Substitutions in a minibinder against a bacterial four-helix bundle protein

The surface that the binder covers on this bacterial four-helix bundle protein is mostly helical. An exposed tyrosine, an isoleucine and a glycine lie together on one helix, with polar and charged side chains around them. The 91-residue minibinder lays its third and fourth helices, and the loop between them, across this patch.

Target sequence: MNKITKFEDLLVWQEAMDLVESTYKIFNSSRDYGFLNQIQRSAVSIPSNIAEGYERQTSKEFVQYLYISKGSCGEYRTQLYISRRLNKIEQENFEFLLNKSQKISAMLVKLIKTRRENFS

Starting binder sequence: MSEKERVAAAFREFLRRPGEGTPEDYRVLRAYLRERGISTLAEGLGELADLVLDEELSPEEEAGFAALTARIRAGEESEDFLEYLDEMARR

Co-folded model of the target and the binder:
């Protein structure tokens, strides 16, 4: 693992930021502002909780925030499925965002495992 | 079935059907957390989630997990989770 000295160094944080940017770009033309606000909030919550957890004092606190971030991934994925079922997003863009969110969730799992090994 | 596998199963049922689990499932979850000195919602979630970390959750279980973490984000992180589980075990 490369040296990590700040949360911006975390690959999962970088991937989550990419998801946020892609979400804003893909839904840029949406006029369903209520739905848009919800999915953007869920997307932003993912890297926000990673960063907040990293700034906490203990690995146990960090892991708690990583689980919260993982929950935001699930919330985001649900909203993404809703957008697809309501034809608010094209299939290709839906698959792209879905794959990114799943990758982030898997990266969160791996980071959680690593940090739990450092508890004792 | 091992103790950890039983607790994991009870937690997955809790995620699938929040508030509708059997009293035994709630007692299993409560006993596991009490043994570890854990009482808050945030700590309880972390400890129980570790048991299913390597498992693929169903869509219903993922929705339950997301709902639980949303409660923590809403400021319920210090809620006495052991007391909640005990109350649910009595229904």
């Amino acid at each position: 693992m490369n040296k990590i000295t700040k949360f911006e160094d975390l690959l999962v944080w970088q991937e989550a930021m990419d998801l946020v940017e892609s979400t804003y770009k893909i839904f840029n033309s949406s006029r369903d502002y209520g739905f848009l606000n919800q999915i953007q909030r869920s997307a932003v919550s993912i890297p926000s909780n990673i960063a907040e957890g990293y700034e906490r004092q203990t690995s146990k606190e960090f892991v708690q925030y990583l689980y919260i971030s993982k929950g935001s991934c699930g919330e985001y994925r649900t909203q993404l499925y809703i957008s697809r079922r309501l034809n608010k997003i094209e299939q290709e863009n839906f698959e792209f965002l879905l794959n990114k969110s799943q990758k982030i969730s898997a990266m969160l799992v791996k980071l959680i495992k690593t940090r739990r090994e450092n508890f004792s | 079935m091992s103790e950890k596998e039983r607790v994991a199963a009870a937690f997955r049922e809790f995620l699938r059907r929040p508030g509708e689990g059997t009293p035994e499932d709630y007692r299993v979850l409560r006993a596991y957390l009490r043994e570890r000195g854990i009482s808050t919602l945030a700590e309880g979630l972390g400890e129980l989630a570790d048991l299913v970390l390597d498992e693929e959750l169903s869509p219903e279980e993922e929705a339950g997990f997301a709902a639980l973490t949303a409660r923590i984000r809403a400021g319920e992180e210090s809620e006495d989770f052991l007391e909640y589980l005990d109350e649910m075990a009595r229904r």

All structures and outcomes here are computational, so prediction rather than an assay decides each verdict. Each candidate is compared with the parent sequence, meaning the best design up to that point. Substitutions always refer to the binder.

The first candidate is D54N+I72V. Binder D54, in the loop, forms a salt bridge with target K113, and I72, on helix 4, rests against target I68. Checked in silico, the pair looks like a downgrade, and the parent sequence stays. The model finds no reliable placement for this binder. Losing a charge pair or shortening a hydrophobic side chain could each be responsible.

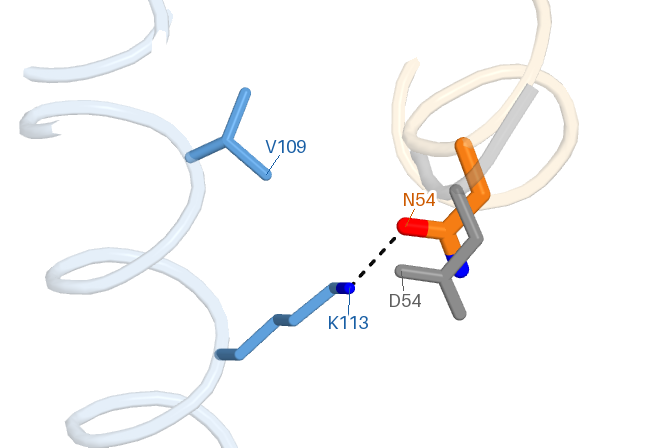
D54N near target V109 and K113, with the old side chain in gray, the new one in orange and target residues in blue. In every panel, a dashed line is a polar contact in that particular model; some don't hold up in repeat predictions, and the text doesn't count them.

L53R changes a loop leucine that nestles among target Y67, V109, I112 and K113. With arginine installed, the binder is predicted to be inferior, and its docking becomes uncertain. A positive charge probably suits neither this largely hydrophobic patch nor the lysine at its edge.

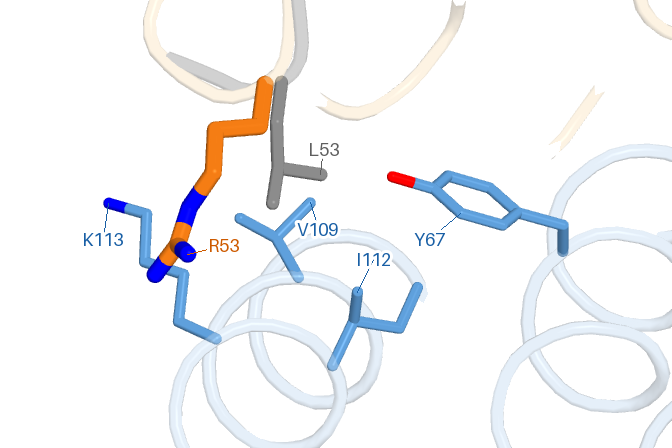
L53R laid onto the parent's pose, with target Y67, V109, I112 and K113.

A49L+T69V alters both contacting helices. Binder A49, on helix 3, lies against target Y67, and T69, on helix 4, against target I68 and G71. Predicted affinity decreases relative to the parent sequence, and no dependable complex emerges. Leucine may crowd the tyrosine, while valine keeps threonine's shape but lacks its hydroxyl. Their effects cannot be separated.

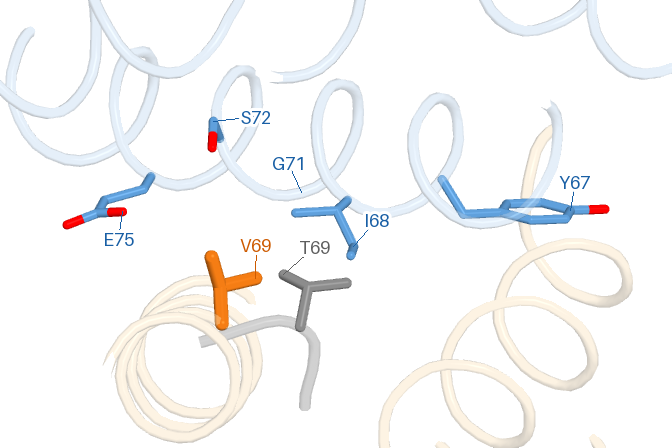
T69V with target Y67, I68, G71, S72 and E75.

In E43H+L53Y, a helix 3 glutamate that only grazes target Q64 is replaced along with the loop leucine beside target Y67, V109 and I112. The binder is expected to engage the target less readily. Its position is unresolved. A rigid ring with a polar tip may fit the leucine's niche poorly, although the histidine could also contribute.

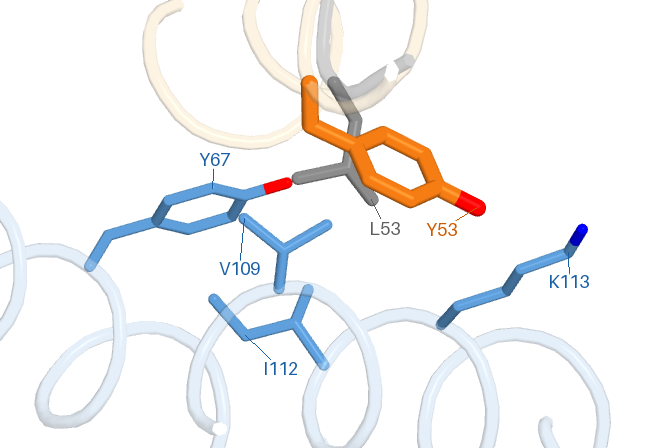
L53Y with target Y67, V109, I112 and K113.

D50L+L53Y pairs the same loop substitution with one on helix 3. Binder D50 hydrogen bonds to target Y67, including through the backbone, and both packs against and forms a salt bridge with target R116. In silico this looks like a step down, with no trustworthy pose. Leucine cannot supply aspartate's polar side-chain interactions, but the tyrosine shares the suspicion.

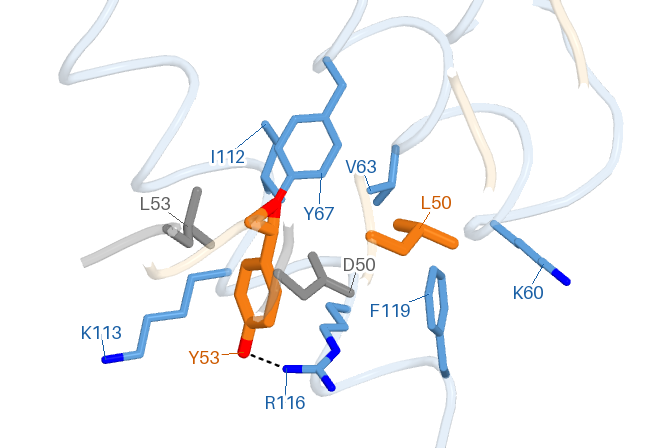
D50L+L53Y with target residues including Y67, I112, K113 and R116.

D50N alone changes the aspartate that links target Y67 and R116. The resulting binder is predicted to be weaker and cannot be placed with confidence. Asparagine has nearly the same size and can still hydrogen bond, so the negative charge facing R116 is probably what is missed.

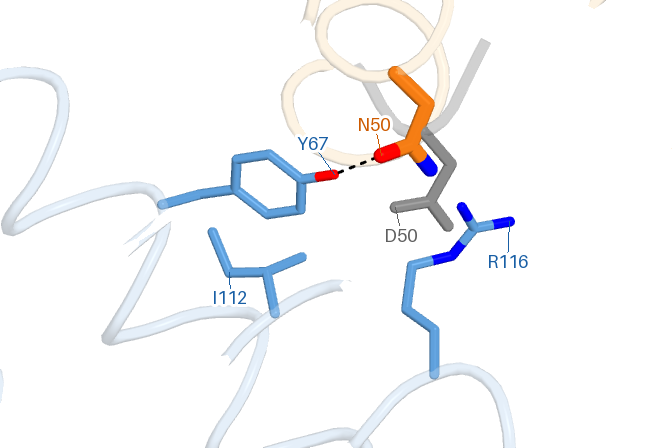
D50N with target Y67, I112 and R116.

E62R reverses the charge of a helix 4 residue that forms a salt bridge with target R77. Modelled affinity falls below that of the parent sequence, and the binding arrangement is left undefined. The likely cause is that one arginine now faces another, turning attraction into repulsion.

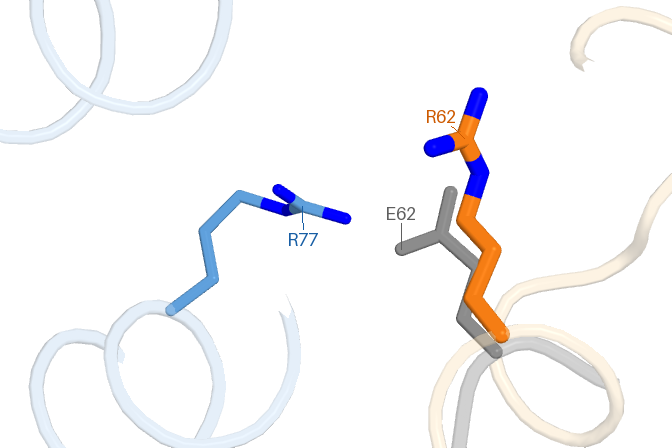
E62R laid onto the parent's pose, with target R77.

G46A adds a methyl group on helix 3, where the glycine makes only glancing contact with target Y67. The binder is now expected to bind more readily, and this candidate becomes the parent sequence. A46 packs against the tyrosine. The methyl plausibly fills a small gap, and alanine's greater preference for helices may also steady this segment.

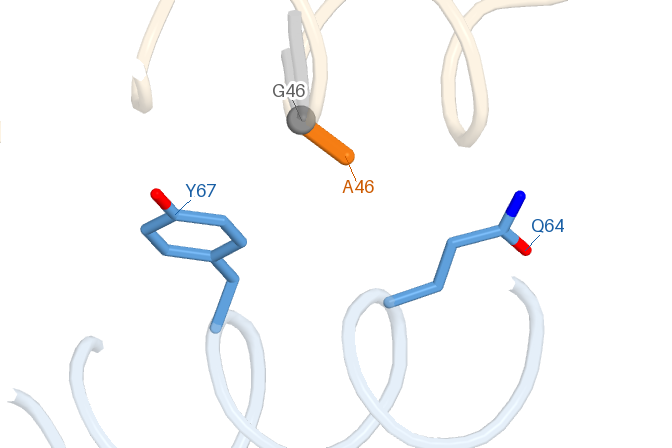
G46A with target Q64 and Y67.

F65W enlarges a helix 4 ring that lies on target Y67 and G71. Evaluated computationally, it looks like a large downgrade. No credible pose remains. Glycine leaves a shallow space on the target helix, which may accommodate phenylalanine but not the broader indole.

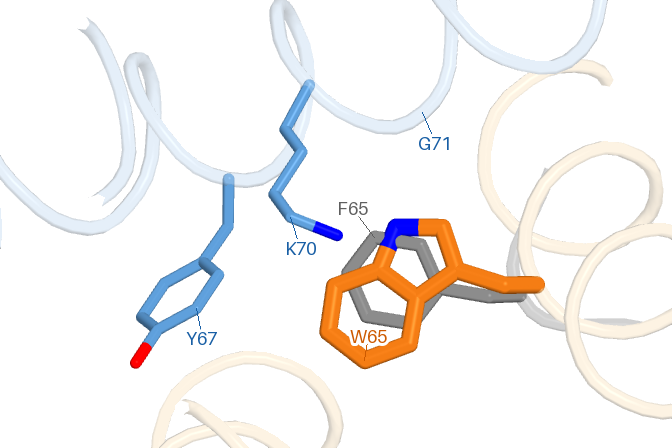
F65W with target Y67, K70 and G71.

A49F places an aromatic ring on helix 3, where alanine contacts target Y67. With it installed, the binder is predicted to be far inferior, and the model cannot settle on a complex. Together with the earlier leucine-containing candidate, this suggests that the helix passes too close to the tyrosine to admit a bulky side chain.

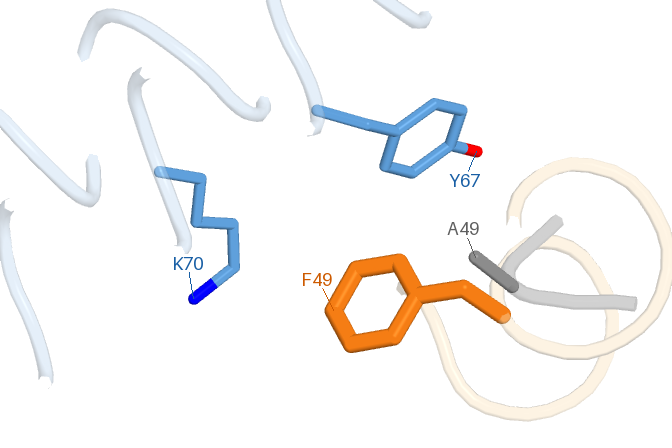
A49F with target Y67 and K70.

D50E lengthens the acidic side chain that engages target Y67 and R116 by one methylene. Computed affinity drops sharply, and the docking is unreliable. Since asparagine keeps the size and glutamate keeps the charge, yet both fare worse, the site appears to need a carboxylate at aspartate's particular reach.

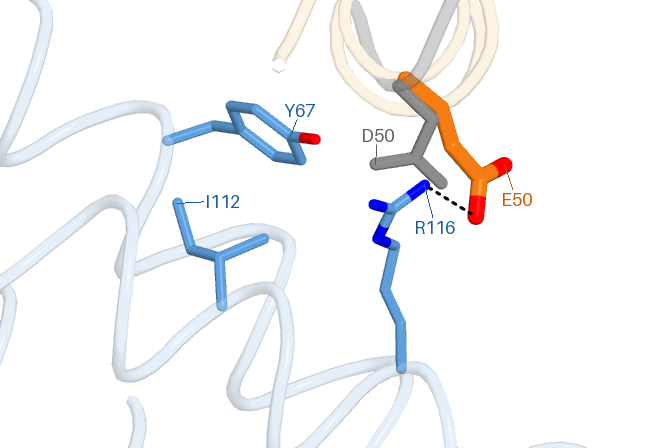
D50E with target Y67, I112 and R116.

A49L+L53Y enlarges both the alanine on target Y67 and the leucine that lies between that tyrosine and target V109, I112 and K113. The binder is expected to bind much less readily and has no well-defined position. Crowding around Y67 is a reasonable explanation, though neither substitution is tested alone.

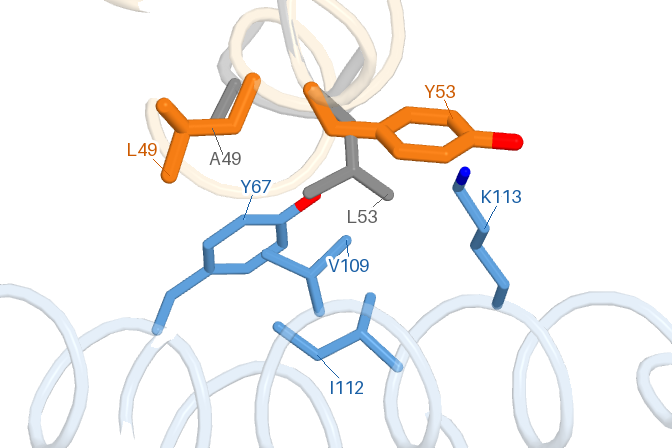
A49L+L53Y laid onto the parent's pose, with target Y67, V109, I112 and K113.

E43H+D50N removes two acids from helix 3, one brushing target Q64 and the other bonded to target Y67 and R116. In silico it looks like a severe downgrade, again without a convincing complex. D50N is already unfavorable alone. The steeper fall cannot be assigned to the histidine, because the parent sequence has also changed.

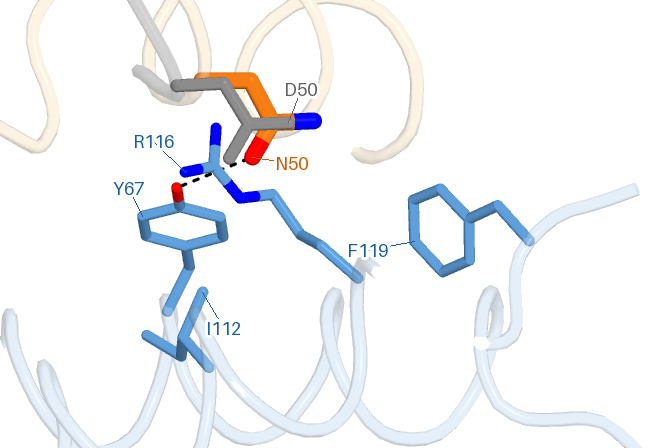
D50N with target Y67, I112, R116 and F119.

F65Y adds a hydroxyl to the ring resting on target Y67 and G71. This binder is predicted to be much poorer, and its placement is uncertain. The hydroxyl may collide with the target or be buried without a partner. As with tryptophan, there seems to be little room beyond phenylalanine's outline.

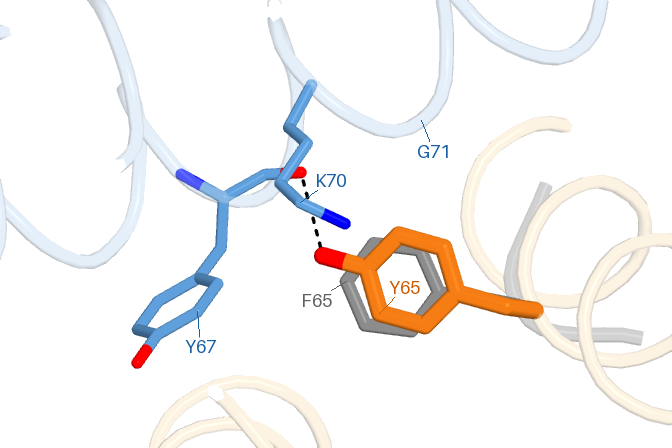
F65Y with target Y67, K70 and G71.

A42R lengthens a helix 3 residue that scarcely reaches target Q64. Predicted affinity increases, and the substitution is carried forward. R42 hydrogen bonds to Q64 and packs along target Q64, Y65 and I68. This added coverage apparently outweighs both the nearby positive charge of target R56 and the loss of the salt bridge between binder E62 and target R77. That bridge therefore seems dispensable, even though reversing the charge is unfavorable.

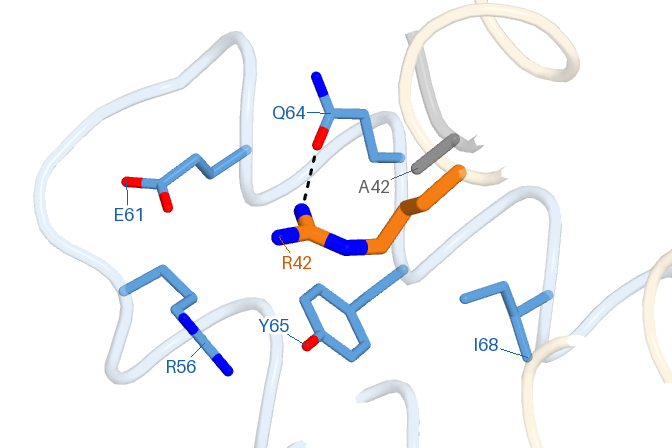
A42R with target R56, E61, Q64, Y65 and I68.

K4R exchanges basic residues on helix 1, at a position with no persistent target contact. The binder is expected to bind about as before, and the parent sequence is retained. The arginine also makes no lasting contact, as fits a conservative change away from the interface.

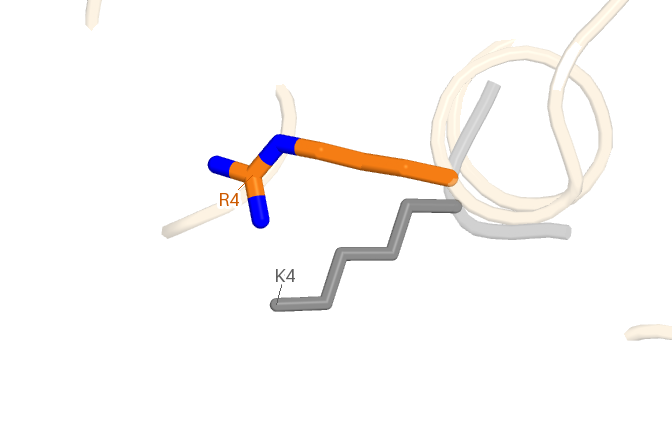
K4R, with no target residue close enough to draw.

R42F+E47F+F65I+R73N spans both helices. Binder R42 lies along target Q64, Y65 and I68, E47 has no stable contact, and F65 covers target Y67 and G71. Binder R73 packs on target I68, hydrogen bonds to S72 and forms a salt bridge with E75. Computationally, the combination looks like a major downgrade, with no reliable pose. It removes both arginines' polar capacity and an aromatic ring at once, so no single cause can be identified.

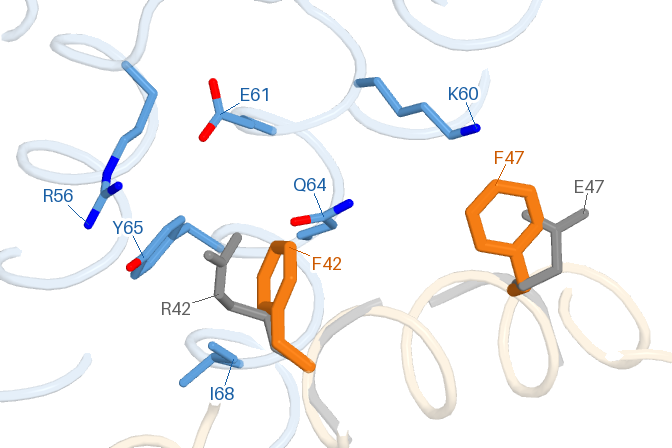
R42F and E47F laid onto the parent's pose, with target residues including R56, Q64, Y65 and I68.

E47A+A49G+T69A+E77D shortens every side chain it changes. Binder A49 touches target Y67 and T69 touches target I68 and G71, whereas E47 on helix 3 and E77 in a loop have no regular contacts. With these installed, the binder is predicted to be superior, and it becomes the parent sequence. G49 makes a backbone hydrogen bond to Y67, A69 keeps the threonine's partners, and A47 and D77 stay clear of the target. Elsewhere, binder L53 regains packing on target I112 and E62 recovers its bridge to target R77, while D50 loses packing on target R116. Smaller residues may let the helices seat more closely, but the gain belongs to the set.

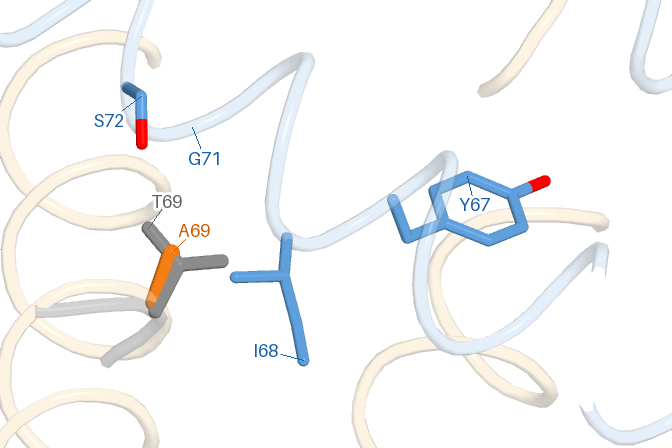
T69A with target Y67, I68, G71 and S72.

E20Q+E79R changes two loop glutamates, neither in sustained contact with the target. Modelled affinity rises relative to the parent sequence, and both substitutions are kept. The new residues also lack steady contacts. Binder L45 gains packing on target I68, and R42 loses a hydrogen bond to target Y65. These shifts do not clearly explain the result, which could reflect an indirect effect of loop conformation or overall charge.

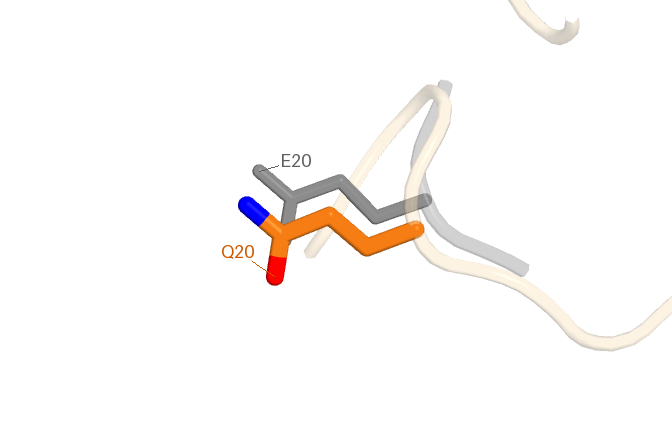
E20Q, with no target residue close enough to draw.

This last candidate is the best overall. It carries E20Q+A42R+G46A+E47A+A49G+T69A+E77D+E79R, has a confidently modelled interface, and is predicted to bind far better than the starting design.

Final binder sequence: MSEKERVAAAFREFLRRPGQGTPEDYRVLRAYLRERGISTLREGLAALGDLVLDEELSPEEEAGFAALAARIRAGEDSRDFLEYLDEMARR

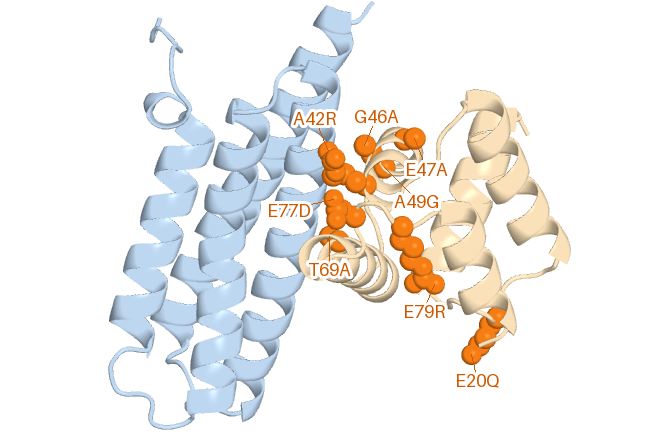
The final complex, with the target in pale blue, the binder in pale orange and side chains that differ from the start as orange spheres.

The predictions favor a binder that fits closely around target Y67, I68 and G71. On the binder, that means alanine at 46, a very small residue at 49, phenylalanine at 65 and leucine at 53, which extends the packing to target V109 and I112. Glycine at 49 and alanine at 69 are supported only as part of a combination. Binder L45 and I72 add hydrophobic contact with target I68.

Around this center, the models favor aspartate at binder position 50, facing target Y67 and R116, and arginine at 42, reaching along target Q64, Y65 and I68. The best design also pairs binder D54, E62 and R73 with target K113, R77 and E75, respectively, though the individual worth of these bridges is less certain. The changes to avoid, according to the predictions, are bulk at 49, a larger ring at 65, positive charge at 53 or 62, and even conservative replacement of D50.